# Fitting a nanobody to an acidic helical surface on an LPD11 domain protein

The chemical problem at this site is that hydrophobic side chains sit right next to carboxylates. The target, a bacterial LPD11 domain-containing protein, presents helices in which leucine, isoleucine and alanine lie among glutamates and an aspartate. A binder has to cover the nonpolar patches while leaving those acids with water or a polar partner.

Target sequence: MLTKKQNIELGRFALDIESHDEQFKYMLLNRLQTDCKYYLGYGNGNERRLWGETVEMHIEYMYIIYDSLKIKPEWLTEQQIKVYSDLMLQIKNDKNF

Starting nanobody (VHH): EVQLVESGGGLVQAGESLRLSCAASGSISRFPYIGWYRQPPGKQREGVAAIFRLGNTNYAESVKGRFAISKANAKNTVYLQMNSLRPEDTAVYYCKVLHDSDFYWGQGTQVTVSS

The predicted pose of the binder on its target:
Amino acid sequence: MLTKKQNIELGRFALDIESHDEQFKYMLLNRLQTDCKYYLGYGNGNERRLWGETVEMHIEYMYIIYDSLKIKPEWLTEQQIKVYSDLMLQIKNDKNF
Amino acid sequence: EVQLVESGGGLVQAGESLRLSCAASGSISRFPYIGWYRQPPGKQREGVAAIFRLGNTNYAESVKGRFAISKANAKNTVYLQMNSLRPEDTAVYYCKVLHDSDFYWGQGTQVTVSS
């Protein structure tokens, strides 16, 4: 569950997504994907490196940015984001139990 | 392109409840952002509640604990349950979605809460 501050930040980002140029969106999305790979690999479930601060926020940011891109990147599909989300949330939930 | 239609508004007494609906013309399951907004008489439109793709929710402080946003993906509909209504909740309520780099708005539904 996201904190109140995290929910406010996420909502503001979604409302302001039109103010970001396409190059910024591609660069951030690439960073977000790289952080997912780290979290699932060498990062061993460490949320500290995630740009989105928590798994939940990180994935929500990815979906917001991905949806807002008029031309989707060739290096990331929506299905891949779902795979990241499922795996990362599973690891996080396992650590909490 | 998404068309949104709000319904469920009306005149109620303070303390009563209403449930607003926002019916979308297409699938809502992939929308990364869906929000309810309101415009009180003579004031600017303000955010009320939001629901994100993973089901996380956000509320304006003035409605937290009284309002609940939810969605039914199978019905392509977003809801706003409004409990313990107050006269200051009187406004035209709108739903708003982000889809394919654009925001879409409904036409609004009037909620009037008498004291």
């Amino acid at each position: 569950m996201l904190t109140k501050k995290q929910n406010i930040e996420l909502g503001r980002f979604a409302l302001d997504i039109e103010s970001h140029d396409e190059q910024f969106k591609y660069m951030l999305l690439n960073r977000l994907q790289t952080d997912c790979k780290y979290y699932l690999g060498y990062g061993n479930g460490n949320e500290r490196r995630l740009w989105g601060e928590t798994v939940e926020m990180h994935i929500e940011y990815m979906y917001i940015i991905y949806d807002s891109l008029k031309i989707k990147p060739e290096w990331l599909t929506e299905q891949q984001i779902k795979v990241y989300s499922d795996l990362m949330l599973q690891i996080k939930n396992d650590k909490n139990f | 392109e998404v068309q949104l239609v709000e319904s469920g508004g009306g005149l109620v007494q303070a303390g009563e409840s209403l449930r607003l609906s926002c019916a979308a013309s297409g699938s809502i399951s992939r929308f990364p952002y869906i929000g309810w907004y309101r415009q009180p008489p003579g004031k600017q439109r303000e955010g009320v509640a939001a629901i994100f793709r993973l089901g996380n929710t956000n509320y304006a402080e003035s409605v937290k604990g009284r309002f609940a946003i939810s969605k039914a993906n199978a019905k392509n509909t977003v809801y706003l349950q409004m409990n313990s209504l107050r006269p200051e909740d009187t406004a035209v309520y709108y739903c708003k979605v982000l889809h394919d780099s654009d925001f879409y708005w409904g036409q609004g539904t009037q909620v009037t809460v008498s004291s």

Numbering runs sequentially along each chain and follows no antibody scheme. All structures here, and all calls on whether binding rises, falls or holds, come from computation rather than measurement. A script picks the mutations, and each mutant is compared with its parent, the best design up to that point.

## 1. D to K at position 100

Changing D to K at position 100 suggests, on calculation, much poorer binding. In the parent, this CDR3 aspartate hydrogen-bonds through its backbone to target D67, although the two like charges sit close together. Lysine looks like the obvious fix, yet the mutant has no reliable binding pose. Perhaps the aspartate helps shape the loop, but the contacts don't settle it. The parent stays.

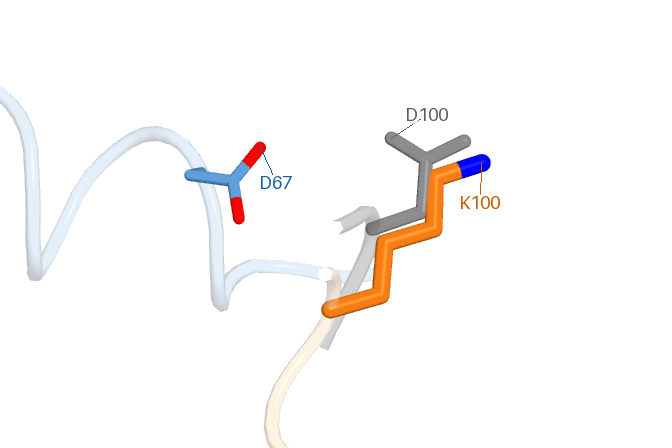
D to K at binder position 100 near target D67, with the old side chain gray, the new one orange and target residues blue. Throughout, dashed lines are the polar contacts of just the one model drawn; some don't hold up in repeat predictions, and the text doesn't count them.

## 2. S to D at position 101

After S to D at position 101, the binder is predicted to hold on far more loosely than the parent. Binder S101, in CDR3, makes a backbone-to-backbone hydrogen bond with target D67 and rests against target S68. The mutant cannot be placed convincingly and is dropped. It puts three aspartates in a row facing an acidic surface, so repulsion is a plausible cause.

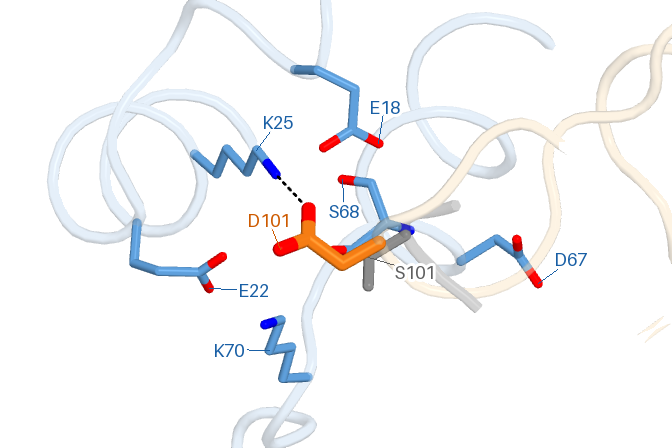
S to D at binder position 101, with target E18, E22, K25, D67, S68 and K70.

## 3. P to V at position 32 and D to T at position 100

With P to V at position 32 and D to T at position 100, the computed affinity is much lower. Binder P32, in CDR1, normally nestles against target Y63, I64 and D67, while binder D100 hydrogen-bonds to that same D67. No dependable pose emerges. Both replacements are beta-branched and could reshape their loops, but the blame can't be divided between them. Neither is kept.

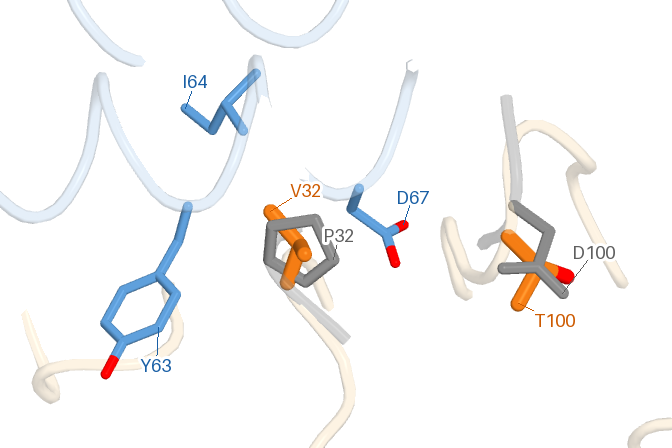
P to V at binder position 32 and D to T at 100, with target Y63, I64 and D67.

## 4. R to L at position 53

For R to L at position 53, predicted binding deteriorates sharply. This CDR2 arginine lies against target Y63, forms a salt bridge with target E78 and hydrogen-bonds through its backbone to target E60. Leucine offers nonpolar surface but lacks both the reach and the charge, which may be why the model finds no trustworthy pose. The arginine stays.

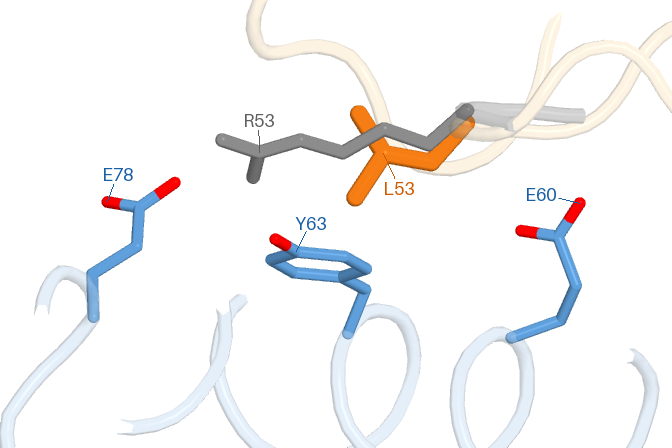
R to L at binder position 53, overlaid on the parent's pose, with target E60, Y63 and E78.

## 5. P to Y at position 32 and L to K at position 54

The check on P to Y at position 32 plus L to K at position 54 shows expected affinity far down. Besides altering the CDR1 proline, this removes a CDR2 leucine that leans on target I59 and E60 and bonds to E60 through its backbone. Lysine might suit the nearby acids, though it covers isoleucine less well. With two changes and an uncertain pose, the cause is open, and the mutant is discarded.

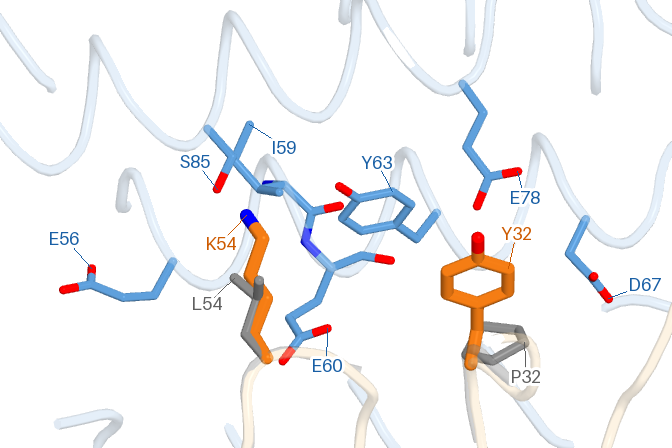
P to Y at binder position 32 and L to K at 54, overlaid on the parent's pose, with target E56, I59, E60, Y63, D67, E78 and S85.

## 6. P to Y at position 32

On its own, P to Y at position 32 is predicted to be far looser than the parent. Again there is no credible pose. Tyrosine is probably too bulky for the spot against target Y63, I64 and D67, and it gives up proline's backbone restraint. This mutation is enough to account for mutant 5, so lysine at binder position 54 remains unjudged. The parent is unchanged.

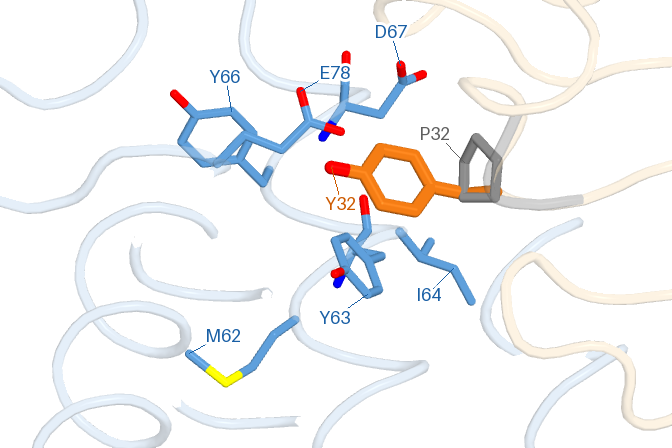
P to Y at binder position 32, overlaid on the parent's pose, with target M62, Y63, I64, Y66, D67 and E78.

## 7. Y to V at position 33

Modelling Y to V at position 33 suggests better binding. The CDR1 tyrosine touches target A14 and L15, whereas valine reaches only A14. Elsewhere, binder S101 picks up target K70, binder F52 leaves target G11, and binder T57 and N58 lose a backbone hydrogen bond and a packing contact, respectively, with target N7.

So the prediction improves even as contacts disappear. One reading is that the smaller side chain lets the nanobody settle more comfortably against the helices. This mutant becomes the parent.

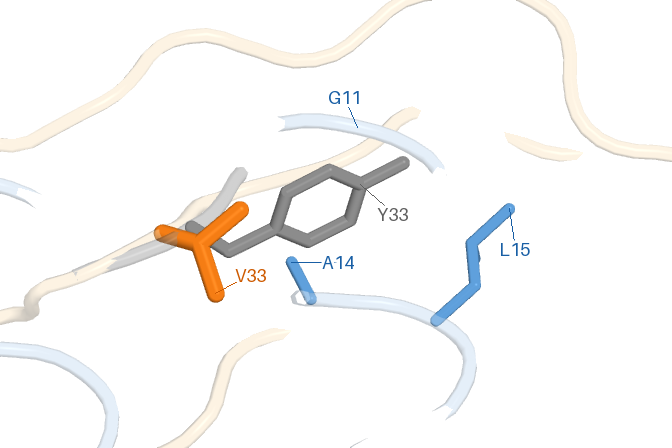
Y to V at binder position 33, with target G11, A14 and L15.

## 8. N to S at position 56 and N to F at position 58

After N to S at position 56 and N to F at position 58, the modelled binder holds on more tightly than the parent. Both are in CDR2. Binder N56 touches target L2 and hydrogen-bonds to target E60. Serine gives up L2 but sits against E60, bonding through both side chain and backbone, and the backbone of binder G55 joins in.

Binder F58 trades asparagine's hydrogen bond to the backbone of target N7 for packing against target N7, I8, G11 and L15. A glycine leaves a helix face open, which can suit a flat ring. Both mutations make chemical sense, and they share the credit and go forward together.

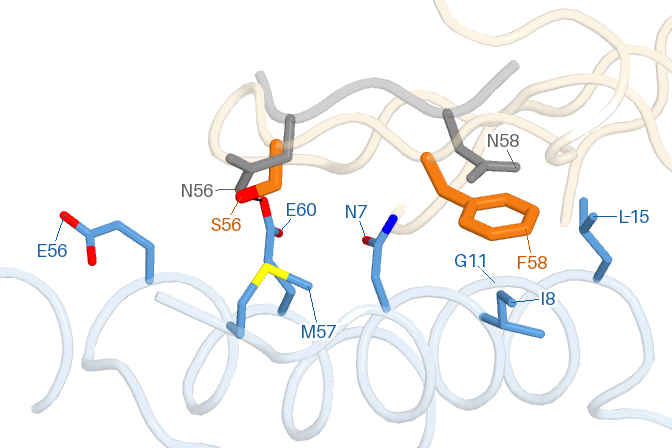
N to S at binder position 56 and N to F at 58, with target N7, I8, G11, L15, E56, M57 and E60.

## 9. K to G at position 96 and L to V at position 98

With K to G at position 96 and L to V at position 98, the predicted affinity is much lower. In the parent's CDR3, K96 forms a salt bridge with target E18, and L98 lies against target D67 and S68. Glycine removes the charge and valine shortens the reach. Either could be why the pose can no longer be trusted, and both are dropped.

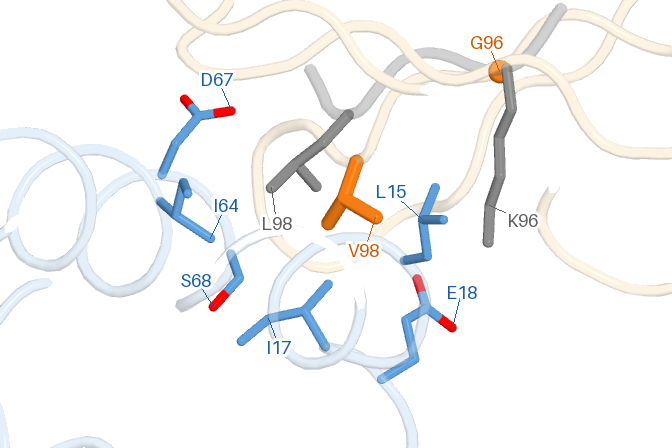
K to G at binder position 96 and L to V at 98, with target L15, I17, E18, I64, D67 and S68.

## 10. F to L at position 52

For F to L at position 52, computed binding improves over the parent. Leucine at this CDR2 position meets the same target residues as phenylalanine: L10, A14, E60 and I64. Binder V33 regains a contact with target A14, while binder G55 loses its bond to E60. The contacts alone hardly explain the gain, though a smaller, more flexible side chain may fit better between the helices. This is the new parent.

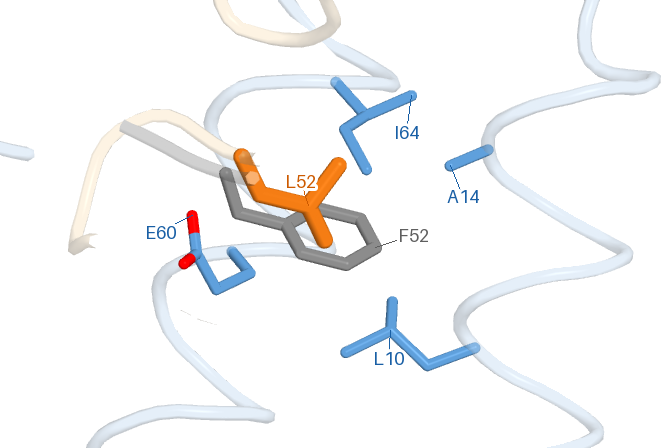
F to L at binder position 52, with target L10, A14, E60 and I64.

## 11. R to K at position 30

The check on R to K at position 30 leaves expected affinity about flat. The CDR1 arginine forms a salt bridge with target E78, while lysine finds no lasting partner. That bridge seems dispensable, perhaps because binder R53 also pairs with E78. With nothing gained, the parent keeps R30.

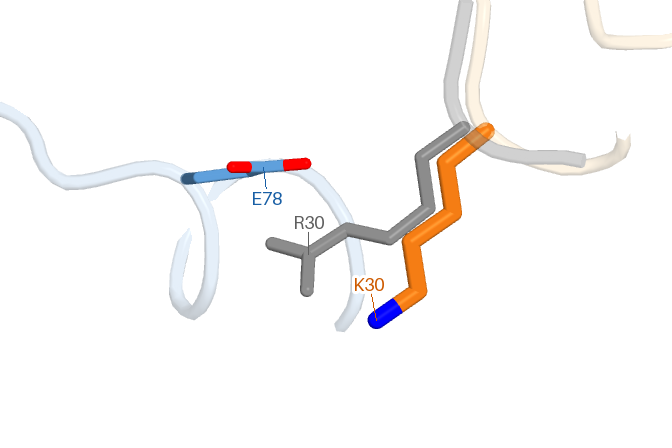
R to K at binder position 30, with target E78.

## 12. F to D at position 103

Going from F to D at position 103 is probably far looser than the parent, by prediction. The CDR3 phenylalanine covers target I17 and E18. Aspartate loses I17 and puts a negative charge beside E18, while binder L52 and L98 lose touch with target A14 and D67, respectively. Repulsion and lost nonpolar cover are both likely costs, and the mutation is rejected.

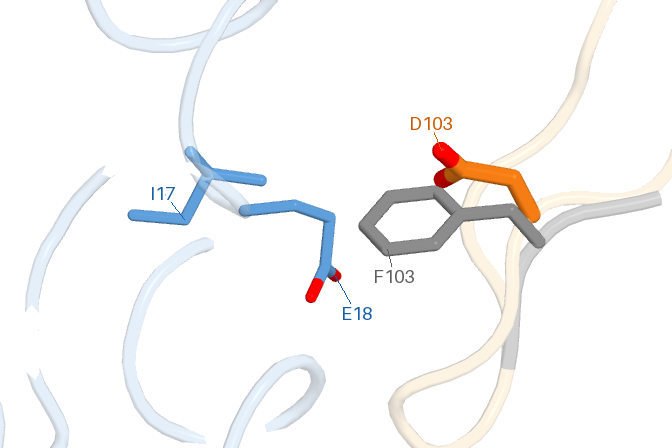
F to D at binder position 103, with target I17 and E18.

## 13. P to G at position 32

Modelling P to G at position 32 suggests much poorer binding. Glycine gains a backbone hydrogen bond to target D67 but gives up proline's packing against target Y63, I64 and D67. Since a larger and a smaller residue each fare badly here, proline probably supplies both the appropriate volume and a stiff loop. It stays.

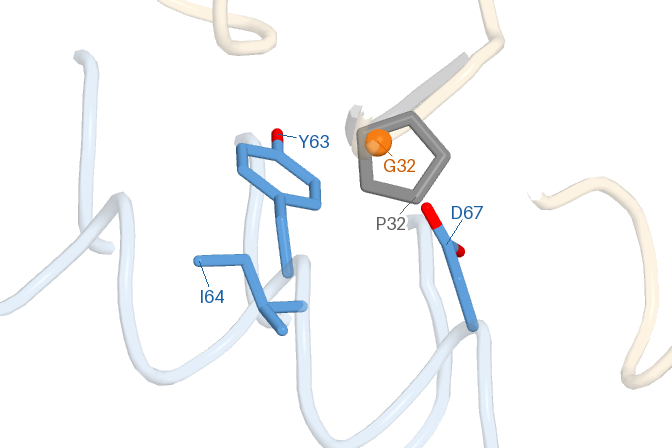
P to G at binder position 32, with target Y63, I64 and D67.

## 14. L to F at position 52 and F to N at position 58

After L to F at position 52 and F to N at position 58, the binder is expected to hold on far more loosely than the parent. Both restore starting residues. Binder F52 has the same partners as leucine. Binder N58 recovers its hydrogen bond to the backbone of target N7 and touches target G11, which is by now the only partner of the parent's F58.

The contacts therefore give little warning. Mutant 10 already favors leucine at 52, and the size of this drop hints that the ring at 58 matters too. Neither reversion is kept.

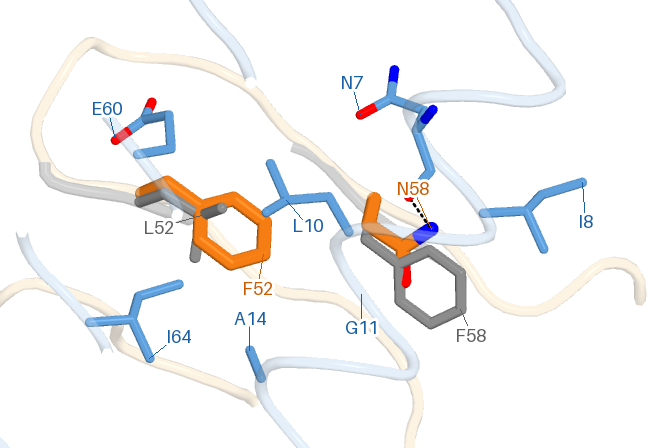
L to F at binder position 52 and F to N at 58, with target N7, I8, L10, G11, A14, E60 and I64.

## 15. S to P at position 101

With S to P at position 101, the predicted affinity is about the same. Proline keeps the contact with target K70 but, having no amide hydrogen, loses the backbone bond to target D67. Binder D100 swaps its own hydrogen bond to D67 for packing, gains a salt bridge with target K72 and moves near the like charge of target E78.

These changes may roughly cancel. Tolerance of proline also suggests that the trouble in mutant 2 is the added charge more than the loss of serine. The parent retains S101.

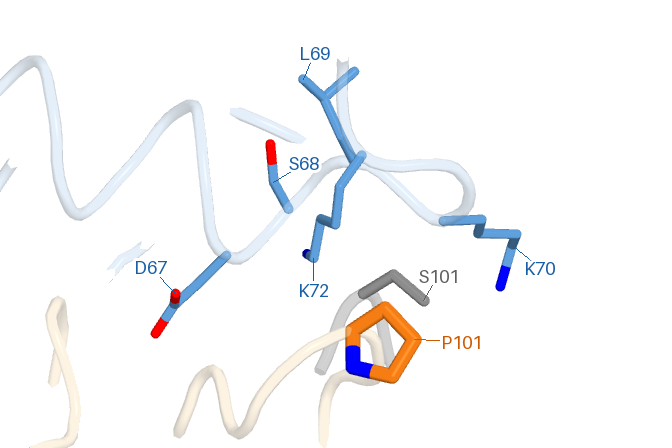
S to P at binder position 101, with target D67, S68, L69, K70 and K72.

## 16. K to Y at position 96

For K to Y at position 96, modelled binding deteriorates greatly. Tyrosine abandons the salt bridge with target E18 and leans on target L15. Binder framework residue Y37 loses its hydrogen bond to the backbone of L15, binder A50 loses its contact with L15, and binder L52 leaves target A14. A new bond from binder S101 to the backbone of target S68 does not compensate.

Together with mutant 9, this suggests that the lysine's charge matters, and the ring may also crowd its neighbors. K96 stays.

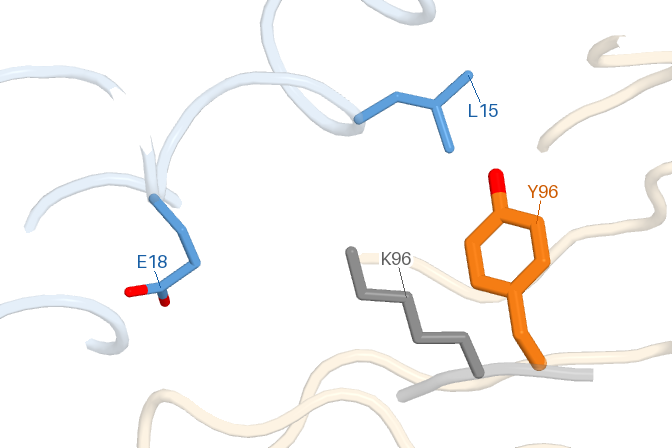
K to Y at binder position 96, with target L15 and E18.

## 17. F to L at position 103

The check on F to L at position 103 finds expected affinity essentially level. Leucine still touches target E18 but no longer I17, and binder K96 gains a hydrogen bond to the backbone of target L15. Set beside mutant 12, this implies that an uncharged, hydrophobic residue suffices and that neither the ring nor the I17 contact is essential. The parent stands.

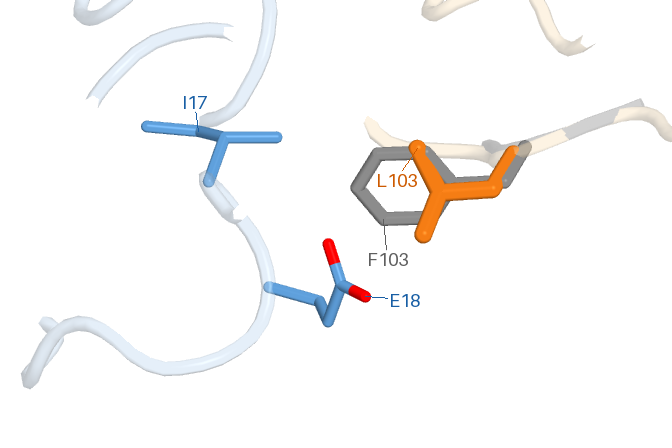
F to L at binder position 103, with target I17 and E18.

## The best design and what this target wants

The best design overall is mutant 10, which carries Y to V at position 33, F to L at 52, N to S at 56 and N to F at 58. It is predicted to bind far better than the start, and its modelled interface is well defined.

Final sequence: EVQLVESGGGLVQAGESLRLSCAASGSISRFPVIGWYRQPPGKQREGVAAILRLGSTFYAESVKGRFAISKANAKNTVYLQMNSLRPEDTAVYYCKVLHDSDFYWGQGTQVTVSS

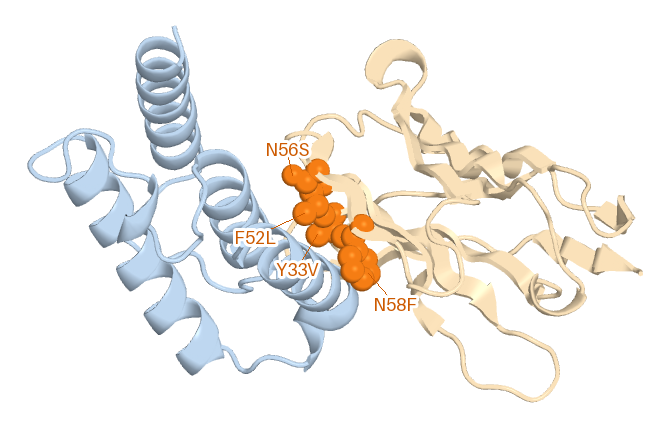
The whole final complex, with the target pale blue, the binder pale orange and side chains that differ from the start as orange spheres.

The predictions favor modestly sized aliphatic residues at the center: binder V33 and L52 over target A14 and I64, beside a rigid binder P32 against target Y63, I64 and D67. Binder Y37 and A50 cover target L15, though neither is varied here. In CDR2, the favored pair is a small hydrogen-bonding serine at 56, facing target E60, and a phenylalanine at 58, over target G11.

Around that center, the predictions favor positive charge in specific places, with binder K96 at target E18 and binder R53 at target E78, while the salt bridge from binder R30 appears optional. Binder position 103 accepts phenylalanine or leucine, and 101 accepts serine or proline.

They disfavor new acids at binder positions 101 and 103, aromatic bulk at 32, 33, 52 and 96, and glycine at 32. They also argue for leaving binder D100 in place, since lysine there is predicted to weaken binding greatly despite the neighboring target acid.